This site on methionine--tRNA ligase, from Planctomycetota, poses a problem of mixed chemistry. Its loops and strands are rich in lysine and arginine, but an aspartate, several leucines and exposed backbone groups lie among them. A binder has to accommodate charge, hydrogen bonding and nonpolar surface within one small patch.

Target sequence: MRTHHETPPFTNQRGPAMSETQITAADAPATQQPAGKPEITFDDFAKIDLRVAKVVHAEPHPNADKLLKLQLDDGSGTPRQICAGIRAQYAPEDLVGKLIVIVANLAPRKLRGEESRGMLLAASDAEKGAEERSVVVISPSADIAPGAIVS

Starting nanobody (VHH): QVQLVESGGSLVQPGGSLRLSCAASGRTSDTIFMGWFRQAPGKEREFVAAIDWDDGRTNYADSAKGRFTLSRDNTKNTVYLQMNSLKPDDTAVYYCAAQEGDGWAFREGTAEYWGQGTQVTVSS

Predicted starting complex, target first:
């Protein structure tokens, strides 16, 4: 019997735009699934350091309207700052104390003048810029210590 | 919303130079990358150059390295692509693009705002 692997993965078929044009303009943008990414090996996944962290402090980014600046307990004993583009969806007070999942081994960079040492994971139901888009931060389903490994 | 307007595309001879401009207007406080892509007839759109809005670091496609220079004017929210030693293979529509938010890389799939494009033609 054929496996689920032979069922085509969900893809946004940009080449044959007919599937998108068959959806009425009023209904399509908010509910479209983003295109899938190419297959990877487990070794590719294993390069990513996914960790649980706890939001200790959150505030609006001083220089960007869409960013929050978060101070995290990542279990290391050294505070970690990240900047995250979730200000439209979360007030700072709603994040303090929350456990989140981060990619801990991205090279640090500045975002509008503030250092970001990783990124949080969030789920979204539409592409960035869509008029009606939900963005939900990814958290453990139960309490667990900051620094816990995610795999 | 960010609006992007390109200018400077023209017909030039091989070996010539052109300077493209891209002015960003509207709400630009969240811009983190700006840059250029190009699309030759019958080909896929490809990356040319990008600038990190925070530290001014630039990245170039291999086809552009050594010939093209990307620069910016923060006071006008404008980037410039100086193109030297132009070749017929550089003929394309050049698109300015911008990315907002908290991204870590600038790619066609992550760029959120696009200009209408400006035609560059390198021909005898």
């Amino acid at each position: 019997m054929r496996t689920h692997h032979e069922t085509p993965p969900f893809t946004n078929q940009r080449g044959p735009a007919m599937s998108e044009t068959q959806i009425t303009a009023a209904d399509a943008p908010a509910t479209q699934q983003p295109a899938g990414k190419p297959e990877i090996t487990f070794d590719d996944f294993a390069k990513i350091d996914l960790r649980v962290a706890k939001v200790v402090h959150a505030e609006p980014h001083p220089n960007a309207d869409k960013l929050l600046k978060l101070q995290l307990d990542d279990g290391s004993g050294t505070p970690r700052q990240i900047c995250a583009g979730i200000r439209a969806q979360y007030a700072p007070e709603d994040l303090v104390g929350k456990l989140i999942v981060i990619v801990a081994n991205l090279a640090p960079r500045k975002l509008r003048g503030e250092e970001s040492r990783g990124m949080l994971l969030a789920a979204s139901d539409a592409e960035k810029g869509a008029e009606e888009r939900s963005v939900v931060v990814i958290s453990p389903s139960a309490d667990i210590a900051p620094g816990a490994i995610v795999s | 919303q960010v609006q992007l307007v390109e200018s400077g595309g023209s017909l030039v001879q091989p070996g010539g130079s052109l300077r493209l401009s891209c002015a960003a207007s509207g709400r630009t406080s969240d811009t983190i990358f700006m840059g250029w892509f190009r699309q030759a007839p019958g080909k896929e759109r490809e990356f040319v150059a990008a600038i990190d809005w925070d530290d001014g670091r630039t990245n170039y496609a291999d086809s552009a390295k050594g010939r093209f220079t990307l620069s910016r004017d923060n006071t006008k929210n404008t980037v410039y692509l100086q193109m030297n030693s132009l070749k017929p293979d550089d003929t394309a529509v050049y698109y300015c693009a911008a990315q907002e938010g908290d991204g870590w890389a600038f790619r066609e799939g992550t760029a959120e705002y696009w200009g209408q494009g400006t035609q560059v033609t390198v021909s005898s």

All structures and outcomes here are model predictions, not experimental results. Residues are numbered sequentially along each chain, not by an antibody scheme. Mutations are always in the binder, and each candidate is compared with the working design, meaning the best so far.

## Candidate 1

G101Q/D102F/W104F, all in CDR3, is predicted to be severely damaging. Originally, binder Asp102 hydrogen-bonds to the target's Gly85 backbone, and binder Trp104 lies against target Leu106, Arg109 and their neighbors. The nanobody now docks differently: its Gln101 meets target Lys128 and its Phe102 meets target Leu67 and Leu111, while its Phe104 finds no stable partner. The new contacts apparently cannot replace the hydrogen bond and the broad indole surface.

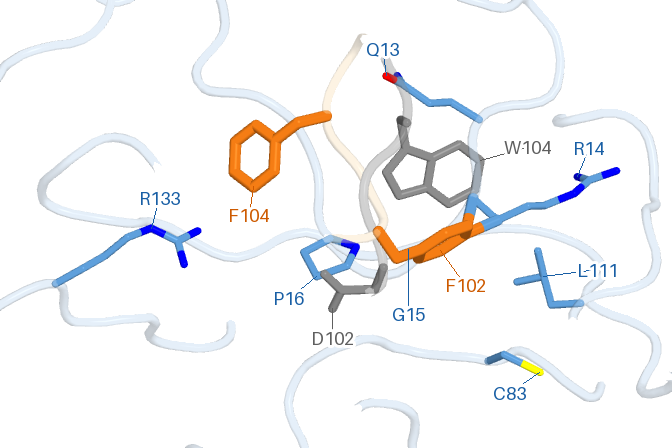
D102F/W104F with the old binder overlaid on the new pose (old side chains gray, new orange, target blue), near target Cys83, Leu111 and Arg133. Throughout, dashed lines are the polar contacts of just the one model drawn; the description keeps to bonds found in a majority of the models.

## Candidate 2

With T31A/W104G, predicted affinity falls sharply. Binder residue 31 keeps its backbone hydrogen bond to target Arg112, but glycine at 104 loses everything the tryptophan touched. The pose shifts, separating binder Ile32 from target Arg112 and breaking the bond from binder Gly103 to target Arg109. Losing the large ring is the likelier cause, though it is not tested alone.

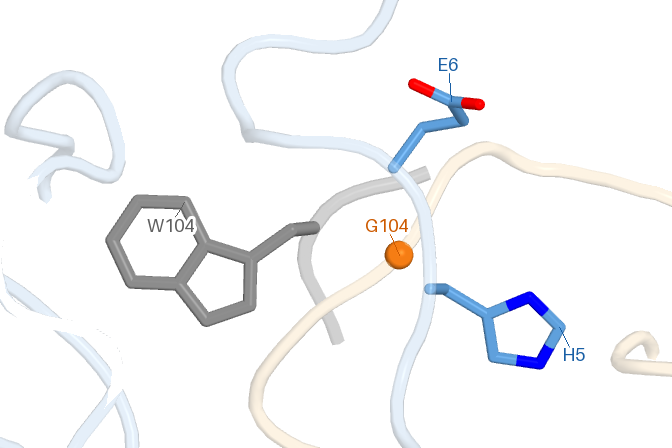
W104G with the old binder overlaid on the new pose, showing target His5 and Glu6.

## Candidate 3

S29A/D30I makes the nanobody much less likely to bind, by the model. In CDR1, Ser29 hydrogen-bonds to target Asp65, and Asp30 bonds to the backbone of target Asp65 and Lys66. Neither alanine nor isoleucine has a polar side chain to do this, which may be why the complex cannot be modelled reliably.

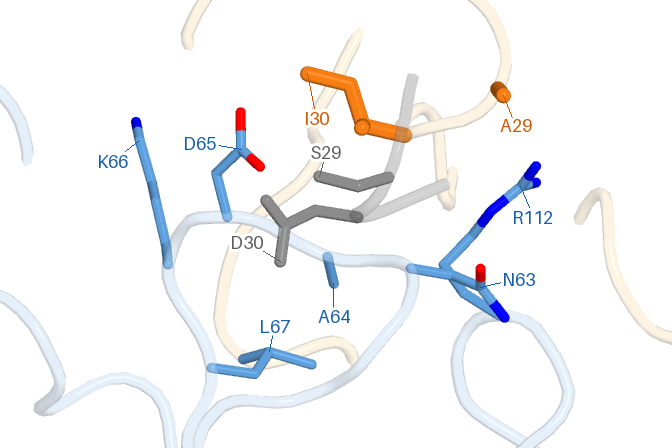
S29A/D30I beside target Asp65, Lys66 and Arg112.

## Candidate 4

R27T/E100K/G101S is predicted to diminish binding greatly. It removes the salt bridges from binder Arg27 to target Asp65 and from binder Glu100 to target Lys66, and enlarges a glycine that only grazes the target. The resulting placement is uncertain, but putting lysine at binder position 100, between target Lys66 and Lys128, plausibly turns attraction into repulsion.

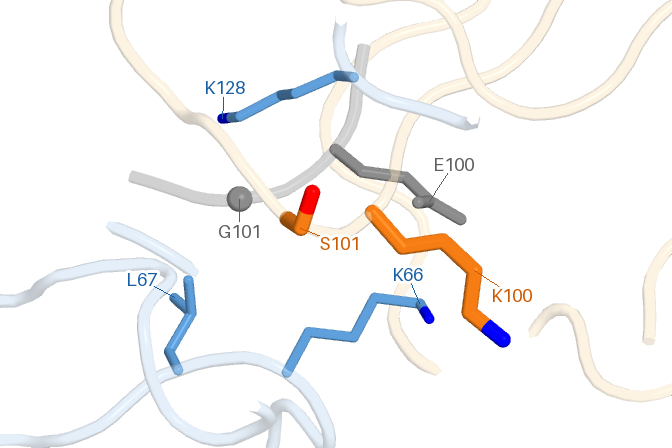
E100K/G101S near target Lys66, Leu67 and Lys128.

## Candidate 5

Predicted affinity drops steeply with D54Q/D102S, and no dependable pose emerges. Binder Asp54, in CDR2, normally hydrogen-bonds to the backbone of target Arg112 and Gly113, while binder Asp102 does so at target Gly85. A short carboxylate is well suited to accepting bonds from backbone NH groups. Both replacements are neutral and differ in reach, so either could be responsible.

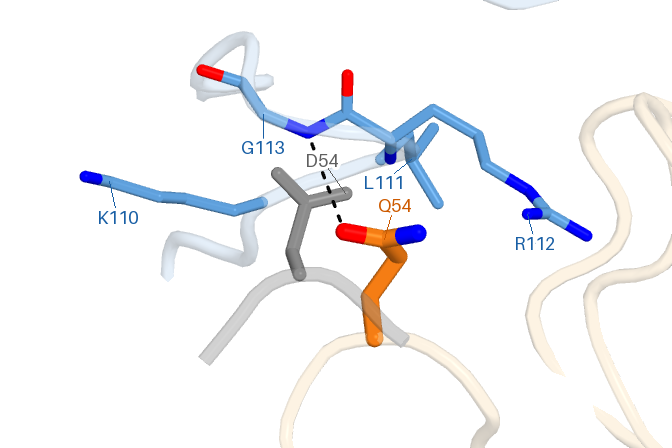
D54Q beside the target loop from Lys110 to Gly113.

## Candidate 6

D30F/I32L/D52N is predicted to be highly damaging. Phenylalanine cannot reproduce binder Asp30's hydrogen bonds, leucine reshapes the side chain resting on target Leu111 and Arg112, and asparagine removes the charge paired with target Arg109. The model cannot place this variant with confidence, so the individual effects remain unresolved.

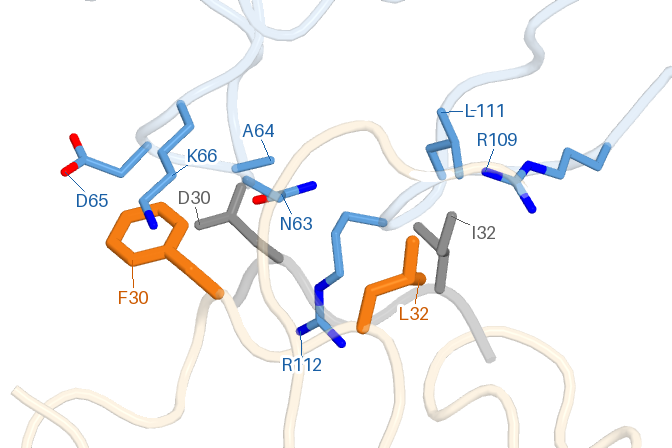
D30F/I32L near target Asp65, Lys66, Leu111 and Arg112.

## Candidate 7

F33L/W104Y lowers predicted affinity. Binder Phe33 lies against target Arg109, which Leu33 hardly reaches. Binder Tyr104 retains target Leu106 and Arg109 and adds Met119, but gives up the tryptophan's other contacts. The pose also shifts, bringing binder Arg107 near the like-charged target Lys37. Tyrosine can evidently occupy this surface, although the smaller side chains or the repulsion may carry a cost.

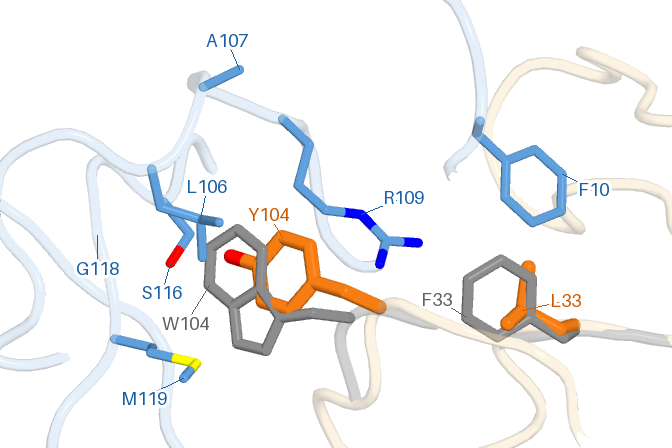
F33L/W104Y with the old binder overlaid on the new pose, near target Leu106, Arg109 and Met119.

## Candidate 8

The conservative-looking D30E/I32M is predicted to diminish binding substantially. Binder Met32 keeps isoleucine's partners, target Leu111 and Arg112. Binder Glu30 still bonds to the target's Asp65 backbone but loses Lys66. Other links break too, including binder Ser29 to target Asp65 and binder Glu112 to target Lys128. An extra methylene at position 30 may be enough to disturb the fit.

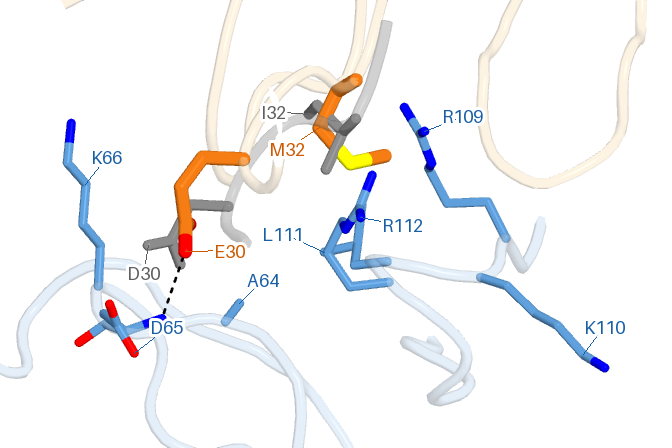
D30E/I32M near target Asp65, Lys66, Leu111 and Arg112.

## Candidate 9

R27D/F33R is predicted to be tolerated, with essentially no change, and is not carried forward. Binder Asp27 now faces target Asp65, and binder Arg33 faces target Arg109, so favorable contacts become like-charge pairs. In the shifted pose, binder Asp52 loses its salt bridge to target Arg109, while the backbone of binder Asp102 gains a bond to it. The contacts don't fully explain the tolerance, but they suggest that the salt bridges at binder positions 27 and 52 are dispensable.

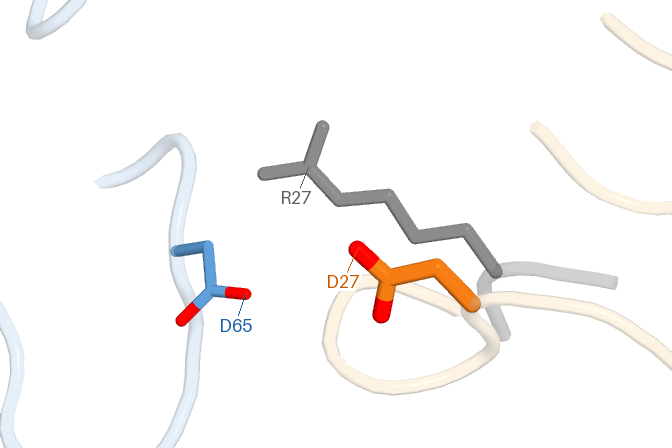
R27D next to target Asp65.

## Candidate 10

By the model, R27F/D52E/D54T is far less likely to bind. It removes the charge facing target Asp65, lengthens the acid facing target Arg109, and replaces the carboxylate that holds the target backbone at Arg112 and Gly113. No reliable complex is available to inspect. Given the previous candidate, D54T is the leading suspect.

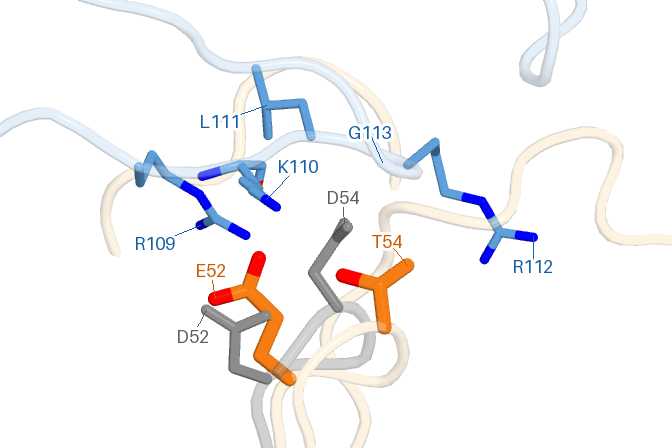
D52E/D54T overlaid on the earlier design's pose, beside target Arg109 to Gly113.

## Candidate 11

S29N/G109S is predicted to be advantageous and becomes the working design. Like serine, binder Asn29 hydrogen-bonds to target Asp65 and uses its backbone to bond to target Arg112. Binder position 109, in CDR3, has no lasting target contact before or after. The amide might fit better, or serine might restrain the loop, but the contacts don't reveal the source of the gain.

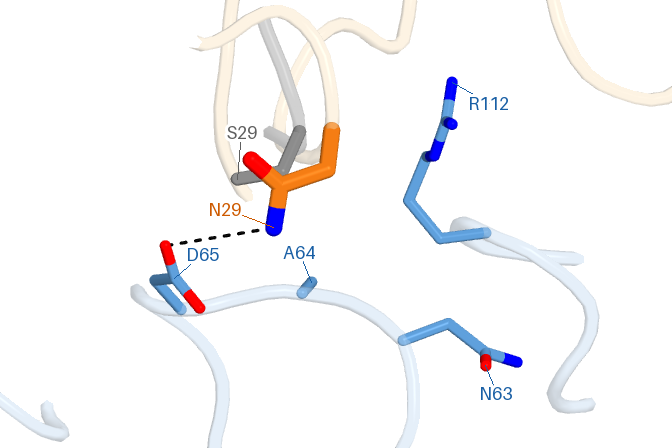
S29N near target Asn63, Asp65 and Arg112.

## Candidate 12

Predicted affinity falls with R27F/D30N/Y113F. Binder Phe27 abandons the salt bridge to target Asp65, and binder Phe113 loses tyrosine's faint contact with target Lys66. Binder Asn30 keeps the bonds to the target's Asp65 and Lys66 backbone and removes a like-charge pairing, but no longer touches target Ala64. As the pose shifts, binder Asn29 gains target Asn63 and Ala64, while binder Asp54 leaves target Leu111. Relieving the repulsion apparently does not offset the other changes.

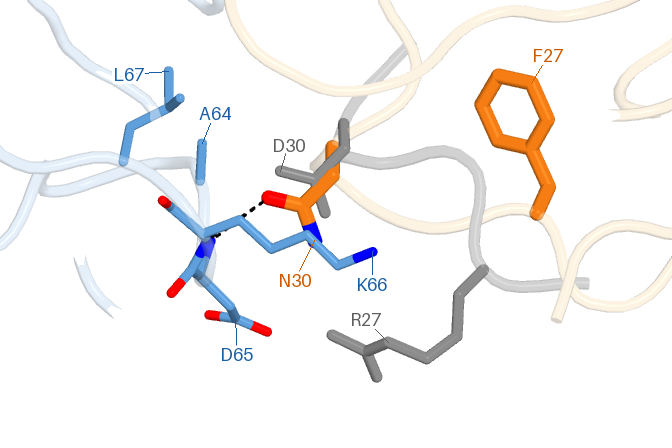
R27F/D30N near target Ala64 to Leu67.

## Candidate 13

D30R/E100D is predicted to be very damaging, and the model finds no convincing placement. Arginine could in principle pair with target Asp65, but it is bulky and cannot accept the backbone hydrogen bonds that binder Asp30 does. Aspartate at binder position 100 keeps its charge, yet may be too short to reach target Lys66.

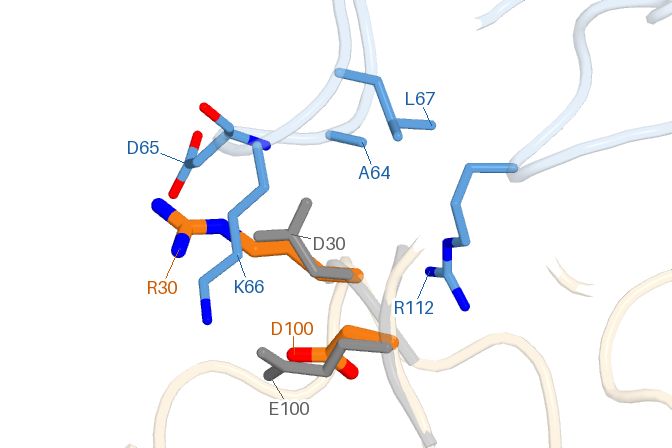
D30R/E100D overlaid on the earlier design's pose, near target Asp65 and Lys66.

## Candidate 14

T31I/R107K/E112D is predicted to boost binding, and all three mutations join the working design. Binder Ile31 preserves the backbone bond to target Arg112, and binder Lys107, like the arginine before it, has no regular partner. The shorter binder Asp112 keeps the salt bridge to target Lys128. Binder Thr110 gains a backbone bond to that lysine, and binder Glu100 settles against target Lys66, although binder Trp104 loses some contact. A better fit around these lysines may explain the gain.

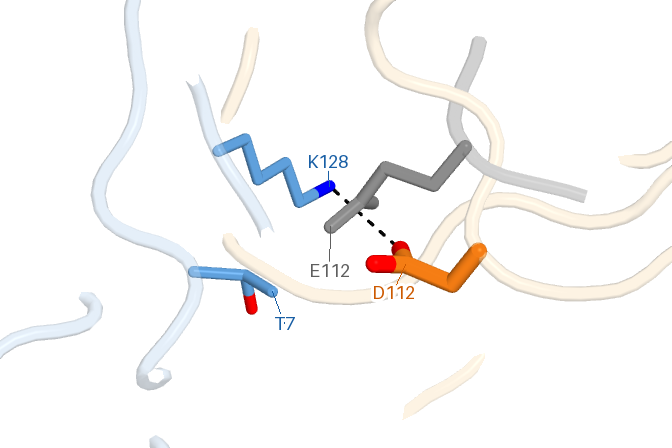
E112D with target Lys128 and Thr7.

## Candidate 15

With D52E/F106L, predicted affinity rises, and both mutations are kept. Binder Glu52 gives up the salt bridge to target Arg109, while binder position 106 stays out of steady contact. The pose shifts so that binder Trp53 rests on target Arg112 and the backbone of binder Asp102 bonds to target Arg109. The benefit therefore looks indirect and cannot be assigned to either mutation.

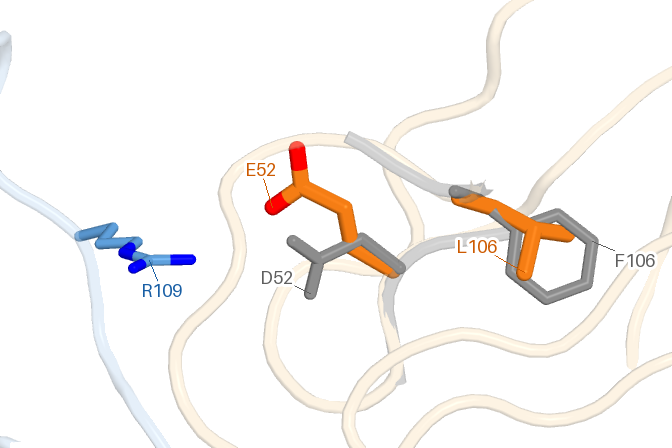
D52E/F106L with target Arg109.

## Candidate 16

N29Y/D30E/I31N sends predicted affinity far down. Binder residues 29 and 31 keep their backbone bonds to target Arg112, but Tyr29 loses the hydrogen bond to target Asp65. Binder Glu30 loses its bonds to the target backbone while remaining near Asp65's negative charge, and binder Trp53 leaves target Arg112. Salt bridges form from binder Glu52 to target Arg109 and from binder Asp112 to target Lys66, yet seem a poor substitute for CDR1's hydrogen bonds.

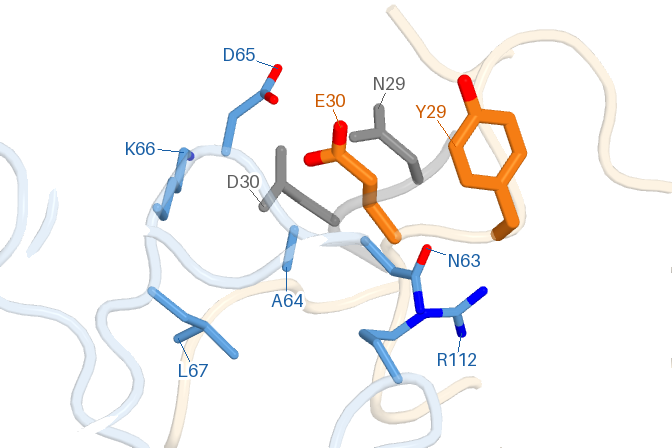
N29Y/D30E near target Asp65, Lys66 and Arg112.

## What the predictions favor

The best design is candidate 15, carrying S29N/T31I/D52E/F106L/R107K/G109S/E112D. Its interface is modelled with confidence, and its predicted binding is much better than that of the starting nanobody.

Final sequence: QVQLVESGGSLVQPGGSLRLSCAASGRTNDIIFMGWFRQAPGKEREFVAAIEWDDGRTNYADSAKGRFTLSRDNTKNTVYLQMNSLKPDDTAVYYCAAQEGDGWALKESTADYWGQGTQVTVSS

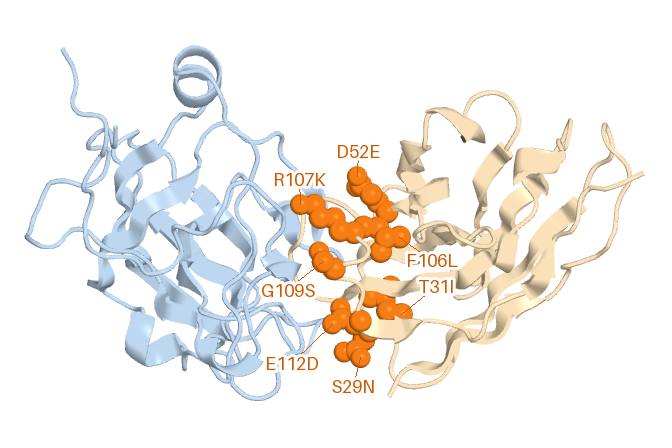
The whole final complex, with the target pale blue, the binder pale orange and side chains that differ from the start as orange spheres.

The predictions favor short acidic side chains that meet the target's exposed backbone: binder Asp30 at target Asp65 and Lys66, binder Asp54 at target Arg112 and Gly113, and binder Asp102 at target Gly85. Every candidate that changes one of these fares worse, although always with other mutations present. A small polar residue at binder position 29, serine or asparagine, supplies a hydrogen bond to target Asp65.

The target's Lys66 and Lys128 are best met by acids, here binder Glu100 and Asp112. For nonpolar contact, the model prefers binder Trp104 across target Leu106, Arg109 and Met119, with binder Ile32 against target Leu111 and Arg112, and binder Trp53 also on Arg112. Binder position 31 bonds through its backbone and accepts threonine or isoleucine, while the salt bridges at binder positions 27 and 52 appear optional.

The changes to avoid, by these predictions, are shrinking binder Trp104, putting a positive charge at position 100, and lengthening or neutralizing the backbone-binding aspartates. At this site, even a swap that keeps the charge needs checking for reach.